# Side-chain substitutions in a nanobody against a DUF2283 protein

The starting design was a 115-residue nanobody modelled against a bacterial DUF2283 domain-containing protein. All structures and binding changes here were computed, and none was checked by experiment.

Target sequence: MVYALWDTRTTNLVAAYDTEKEALELVLHGIERNGPRDTDTLVLEVEDEDGELVFTVQGQALAELARKRLRETRIAG

Starting nanobody: QVQLQESGGGLVQAGGSLRLSCAASGSFFNLIKITWYRQAPGKQREWVATMYNEYIIKYASSVEGRFTLSRDNAKNTVYLQMNSLKPEDTAVYYCNLTTFRGDYWGQGTQVTVSS

A model of the two together, with the target as the first chain:
């Protein structure tokens, strides 16, 4: 699996990783630095070892996935 | 706009080596996703290898260990080093540059491996 992060405004590949954890950590870091709307222009595309698209997630859904998966987000009380 | 120029194809004997180049014009942040495909006459186009960045590079099982992707960022060029070539590697090789909004294709370069 390859976890590729794209910026839809610039159309550039921002980063790519072999693990979901690495990709979502970058997403959370962006939110922490730039605020909760940082993911508005981000898309995560996941490809298998043959390069076939497995799934995508973007925008606010990507932010929510990152928070849920990593559990290291400060717990909202 | 992006333009691609492929080079390095030719005729080589089995066991030989060739180095294909794909030069892209234009500025790209983190040098876009780069994929090589090949197509032999009468066959479907086949994925060969993809470079996502300098650390994430994937190869088709048929070429792994023999083909190597590399990049020269100063020249905005990606290379496909093909070693231990076999007659079944004979094909037109295409470079593809992928952005979020679409793909860019080169014209192809012929590789012919004789026995």
């Amino acid at each position: 699996m390859v976890y590729a992060l794209w910026d839809t405004r610039t159309t550039n590949l921002v980063a790519a990783y072999d693990t979901e954890k690495e990709a979502l950590e970058l997403v959370l870091h962006g939110i922490e630095r730039n605020g909760p709307r940082d993911t508005d222009t981000l898309v995560l595309e996941v490809e298998d070892e043959d390069g076939e698209l497995v799934f995508t997630v973007q925008g606010q859904a990507l932010a929510e996935l990152a928070r849920k998966r990593l559990r290291e987000t400060r717990i909202a009380g | 706009q992006v333009q691609l120029q492929e080079s390095g194809g030719g005729l080589v004997q089995a066991g030989g080596s060739l180095r294909l180049s794909c030069a892209a014009s234009g500025s790209f942040f983190n040098l876009i996703k780069i994929t090589w495909y090949r197509q032999a006459p009468g066959k479907q186009r086949e994925w060969v290898a993809t470079m996502y960045n300098e650390y994430i590079i994937k190869y088709a099982s048929s070429v792994e260990g023999r083909f190597t992707l590399s990049r020269d960022n100063a020249k905005n060029t990606v290379y496909l080093q093909m070693n231990s070539l076999k007659p079944e590697d004979t094909a037109v090789y295409y470079c593809n540059l992928t952005t979020f909004r679409g793909d860019y294709w080169g014209q192809g370069t012929q590789v012919t491996v004789s026995s």

Residues are numbered sequentially along each chain, without an antibody numbering scheme.

In CDR1, the binder's K33 lay against target W6 and formed a salt bridge with E47. In CDR2, Y52 and I56 covered target V2 and A16, N53 hydrogen-bonded to the A16 backbone, and K58 paired with the acidic D18 and E49. In CDR3, F100 sat among target W6, T8, T11 and V43, while R101 touched T11.

Each candidate was built from and compared with the reference, the best design up to that point. Substituted positions always belong to the binder.

## 1. T to V at position 98

T98, in CDR3, only grazed target W6. With valine there, the binder was expected to bind less tightly, and the reference stayed. No reliable bound structure emerged. Valine replaces threonine's hydroxyl with a methyl group, but such a faint contact did not explain the loss.

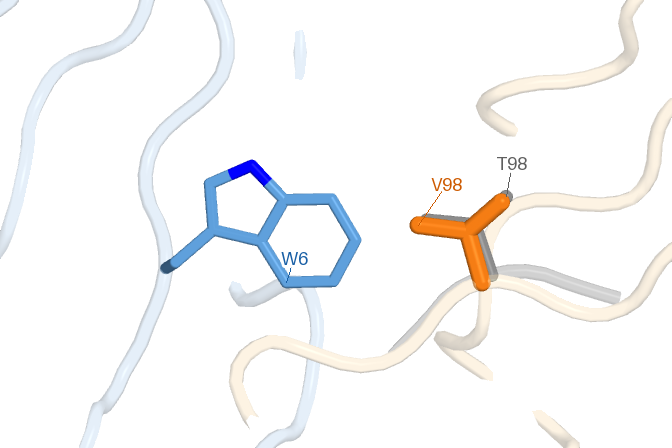
T to V at position 98 beside target W6, with the old side chain gray, the new one orange and the target blue. Here and below, any dashes link polar atoms that lie close in one sampled model; only those that persist from model to model count as bonds in the text.

## 2. Y to H at position 52, I to L at 56, K to T at 58

Y52 contacted target V2 and A16 and hydrogen-bonded to E47. I56 rested on V2, A16 and Y17, and K58 touched V2 and made salt bridges to D18 and E49.

These CDR2 substitutions sent predicted binding down, and were dropped. The candidate could not be placed with confidence. A smaller ring, a reshaped aliphatic side chain and a lost positive charge could each have contributed.

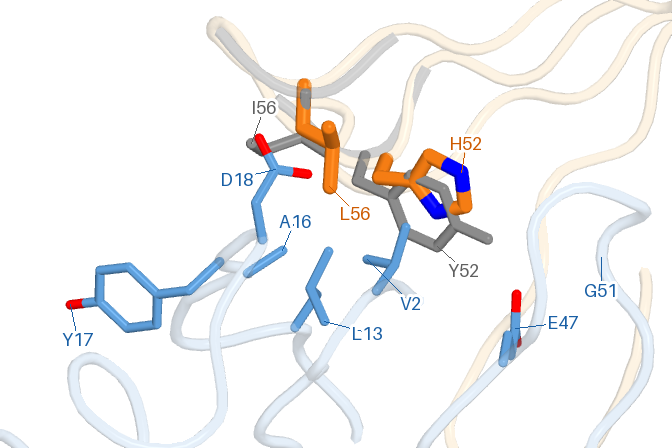
Y to H at 52 and I to L at 56, overlaid on the reference pose near target V2, A16, Y17 and E47.

## 3. F to H at position 100

F100 packed against target W6, T8, T11 and V43, with a backbone-to-backbone hydrogen bond to T11. When histidine was tried, modelled binding dropped, so phenylalanine stayed. The binding geometry was uncertain, but the smaller, more polar ring probably suited the nonpolar faces of W6 and V43 less well.

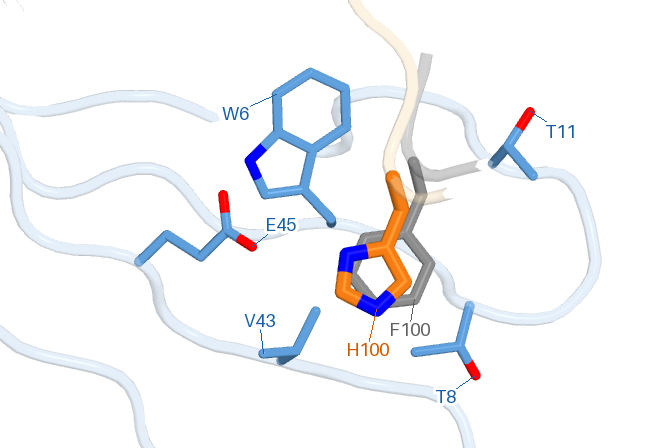
F to H at position 100 among target W6, T8, T11 and V43.

## 4. T to N at position 98, F to Y at 100, R to L at 101

In CDR3, T98 brushed target W6, F100 occupied the site between W6 and V43, and R101 leaned on T11. With all three replaced, the binder was expected to bind less tightly, and the reference was unchanged. There was no dependable pose, and this comparison could not identify the responsible substitution.

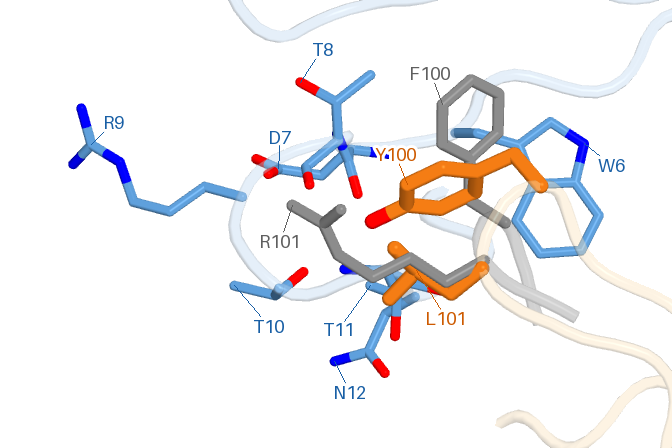
F to Y at 100 and R to L at 101, overlaid on the reference pose near target W6, T8 and T11.

## 5. F to Q at position 29

F29, in CDR1, made marginal contact with target N12. Glutamine left predicted binding about flat and was not adopted.

Q29 settled against N12, and the binder's L31 gained contacts with target L13 and V14, while its K58 stopped packing against E49. These shifts may have cancelled out, and the aromatic ring appeared dispensable.

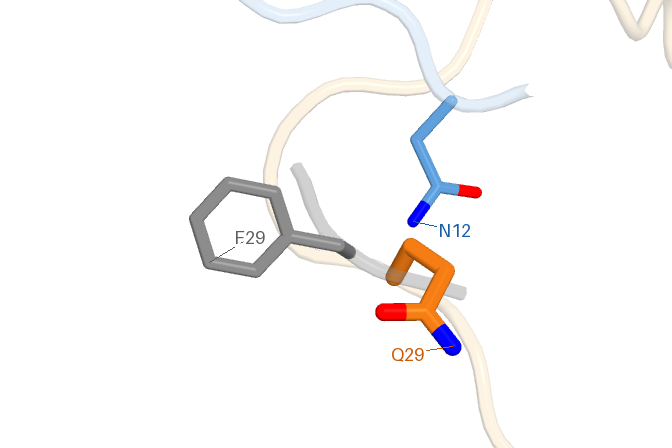
F to Q at position 29 beside target N12.

## 6. N to K at position 30, F to D at 100

N30, in CDR1, had no persistent target contact, whereas F100 touched target W6, T8, T11 and V43. When the pair was tried, computed binding fell, and the reference stood.

The complex was poorly defined. Aspartate was the likelier cause, since it put a short, charged group where a ring had covered nonpolar surface, though neither substitution was tested alone.

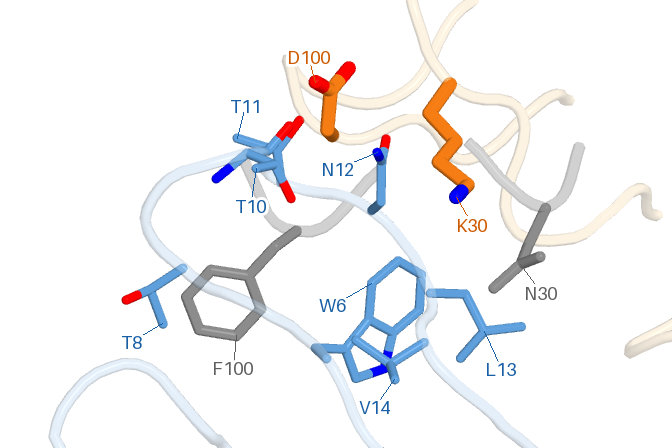
F to D at 100 and N to K at 30, overlaid on the reference pose near target W6, T8, T11 and N12.

## 7. F to Y at position 100

F100 again supplied the ring beside target W6, T8, T11 and V43. With tyrosine alone, the binder was expected to bind more tightly, and this candidate became the reference.

Y100 kept the same partners and the backbone bond to T11. Its hydroxyl may have suited the site's polar rim, although no new hydrogen bond appeared. In hindsight, candidate 4 probably suffered from its substitutions at 98 or 101.

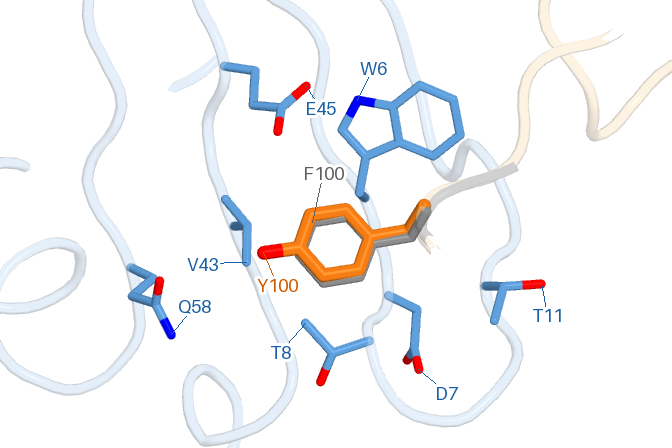
F to Y at position 100 among target W6, T8, T11, V43 and E45.

## 8. K to R at position 58, T to Q at 99

K58 touched target V2 and paired with D18 and E49, while T99, in CDR3, barely reached W6 and T11. The two substitutions brought predicted binding up, and both joined Y100 in the reference.

R58 retained V2 and the E49 salt bridge, though not the one to D18. Q99 lay against T11 and hydrogen-bonded to it. That bond offered a plausible explanation, but the two effects were not separated.

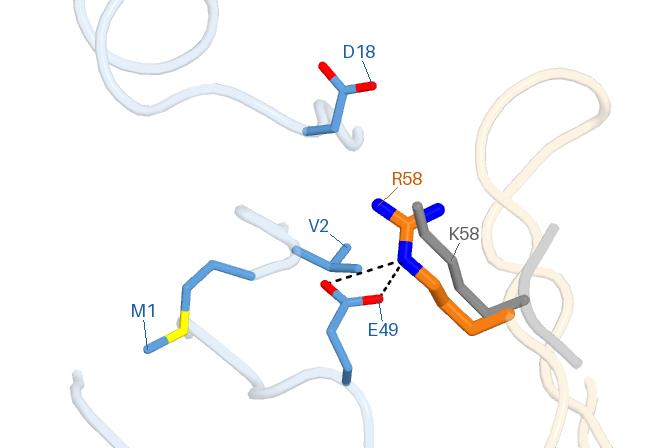
K to R at position 58 near target V2, D18 and E49.

## 9. Q to N at position 99

Q99 contacted target T11 through packing and a hydrogen bond. When asparagine was tried, modelled binding held roughly steady, so glutamine remained. N99 preserved both interactions, suggesting that an amide of either length could reach T11.

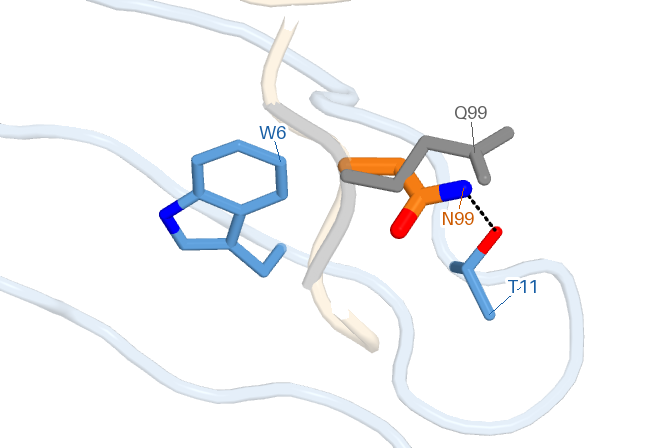
Q to N at position 99 near target W6 and T11.

## 10. L to R at position 31, Y to S at 100

In the reference, CDR1 residue L31 touched target N12 and shared a backbone hydrogen bond with L13. Y100 covered W6, T8, T11 and V43.

With these substitutions, the binder was expected to bind much less tightly, and neither was kept. No convincing pose was found. Serine offers a hydroxyl without a ring and probably left the site underfilled, though arginine may have added to the loss.

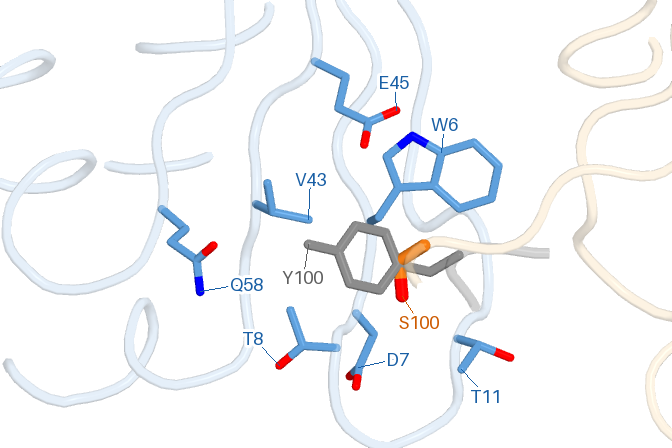
Y to S at position 100 among target W6, T8, T11 and V43.

## 11. T to K at position 98, Q to E at 99, R to P at 101

T98 skimmed target W6, Q99 hydrogen-bonded to T11, and R101 by now had no stable partner. This CDR3 combination moved predicted binding down and was set aside.

K98 packed against W6, E99 touched T11 without the hydrogen bond, and P101 made no lasting contact. Binder Y100 traded its packing on target T11 for E45, L31 lost N12, and R58 stopped packing against E49, which the binder's framework W47 now touched. The missing bond, or proline's constraint on the loop, may have unsettled the fit.

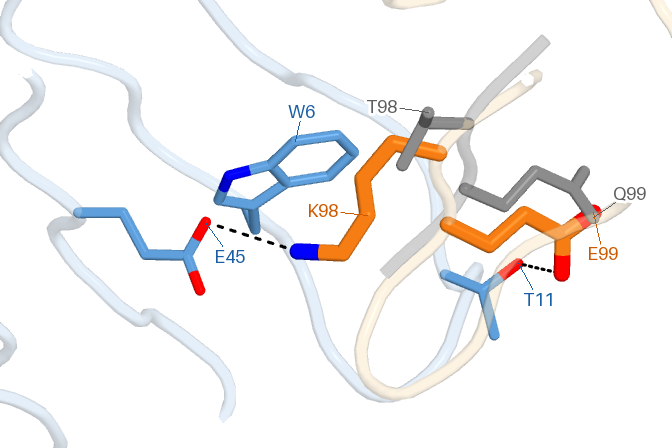
Q to E at 99 and T to K at 98 near target W6, T11 and E45.

## 12. L to F at position 31, T to V at 98, Y to K at 100

L31 met target N12 and L13, T98 lay at the edge of W6, and Y100 spanned W6 to V43. When the three substitutions were tried, computed binding fell sharply, and the reference held.

The pose was unreliable. V98 had already lowered the prediction alone, and a flexible, charged lysine was probably a poor replacement for the ring at 100.

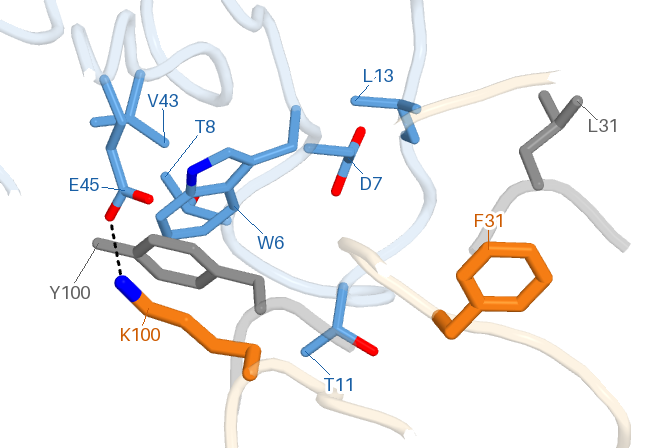
Y to K at 100 and L to F at 31 near target W6, T11, L13 and V43.

## 13. I to Y at position 56, R to F at 101

I56 rested on target V2, A16 and Y17, while R101 had no regular contact. With two new aromatic residues, the binder was expected to bind far less tightly, and both were discarded.

Y56 kept the old partners and added hydrogen bonds to D18 and the Y17 backbone. F101 reached T8 and T11, and binder I32 and Y52 gained target L13. However, binder L31 lost both N12 and its backbone bond to L13, and binder W47 lost target D50. The bulkier side chains may have shifted the nanobody, costing more than their new contacts returned.

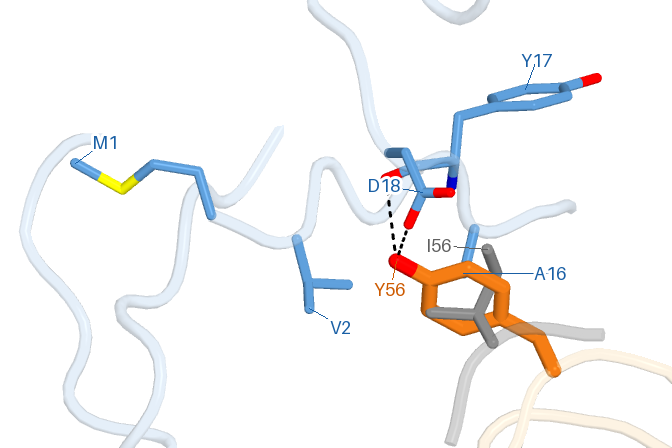
I to Y at position 56 near target V2, A16, Y17 and D18.

## 14. Y to R at position 52, N to D at 53, R to L at 58

Y52 covered target V2 and A16 and bonded to E47, N53 bonded to the A16 backbone, and R58 paired with E49. These substitutions drove predicted binding steeply down, leaving the reference in place.

No trustworthy complex resulted. Aspartate lacks asparagine's side-chain hydrogen-bond donor and leucine cannot form a salt bridge, so these losses may have compounded removal of the ring at 52.

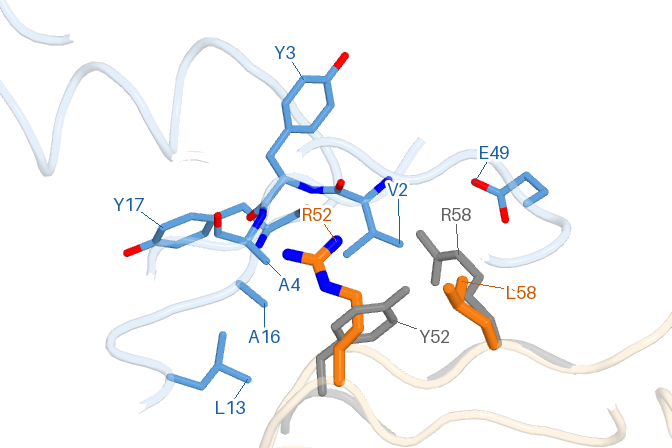
Y to R at 52 and R to L at 58, overlaid on the reference pose near target V2, A16 and E49.

## 15. Y to M at position 52, Q to L at 99, R to L at 101

Y52 and Q99 hydrogen-bonded to target E47 and T11 respectively, while R101 had no steady partner. When these replacements were tried, modelled binding dropped heavily, and none was retained.

The binder's placement was unresolved. Nonpolar side chains at 52 and 99 would give up both bonds, a likely but unisolated cause.

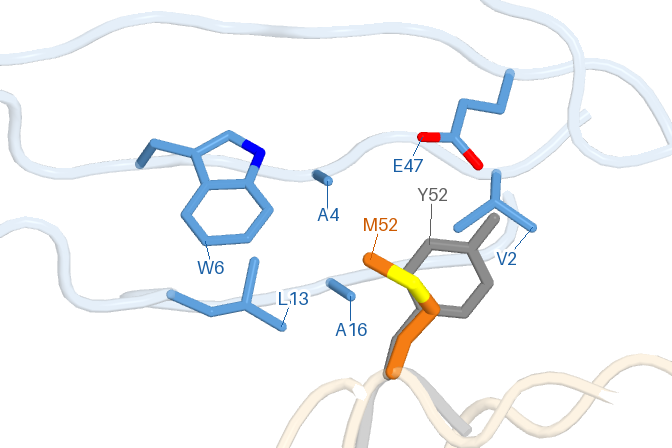
Y to M at position 52, overlaid on the reference pose near target V2, A16 and E47.

## 16. L to N at position 31, I to F at 32, T to K at 98

L31 touched target N12 and made the backbone bond to L13. Its CDR1 neighbor I32 grazed L13, and T98 grazed W6. With these substitutions, the binder was expected to bind more tightly, and the candidate became the reference.

N31 preserved both interactions, while F32 and K98 remained peripheral. The contacts did not explain the gain, and no single substitution could be credited.

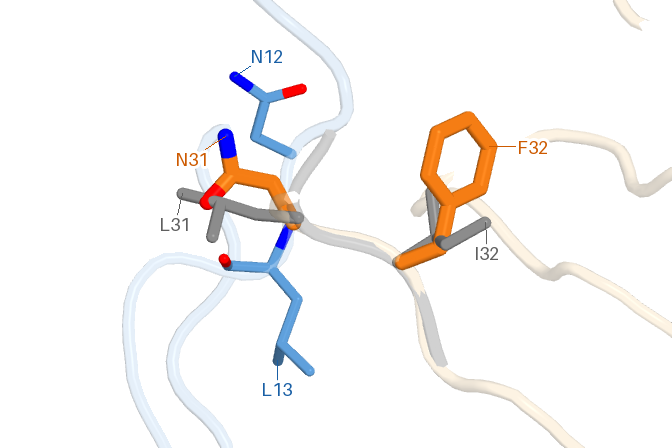
L to N at 31 and I to F at 32 beside target N12 and L13.

## The final design and the target's preferences

Candidate 16 was the best overall, carrying N31, F32, R58, K98, Q99 and Y100. It was predicted to bind far better than the starting design, with moderate confidence in the modelled interface.

Final nanobody: QVQLQESGGGLVQAGGSLRLSCAASGSFFNNFKITWYRQAPGKQREWVATMYNEYIIRYASSVEGRFTLSRDNAKNTVYLQMNSLKPEDTAVYYCNLKQYRGDYWGQGTQVTVSS

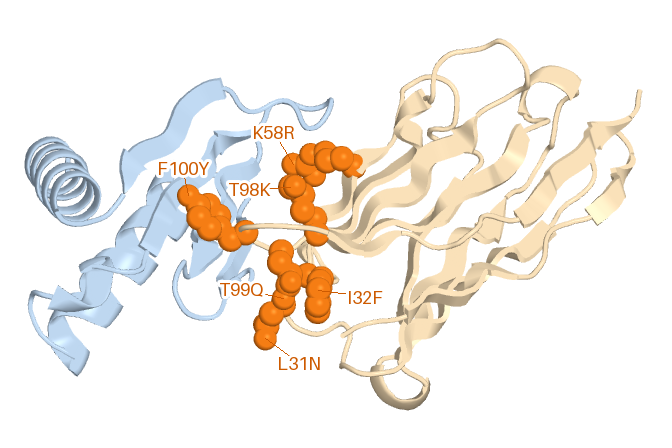
The final complex, with the target pale blue, the binder pale orange and side chains that differ from the start as orange spheres.

The predictions favored a large aromatic residue at binder position 100, against target W6, T8, T11 and V43, with tyrosine ahead of phenylalanine and histidine behind both. They also favored designs with an amide at 99 bonding to target T11, and with the backbone at 31 bonded to target L13.

In CDR2, the favored arrangement was tyrosine at 52 and isoleucine at 56 over target V2 and A16, with a positive residue at 58 facing D18 and E49. In the final model, R58 paired with both acids. Binder N53 held the A16 backbone, K33 bridged to target E47, and W47 touched target D50. Evidence for these residues was less direct, since the CDR2 positions were only changed in combinations, and 33 and 47 were never varied.

The predictions argued against valine at 98 and against combinations that put small or charged residues at 100, removed the polar contacts of CDR2, or added aromatic bulk at both 56 and 101. Extra contacts did not ensure better predicted binding when established ones were lost.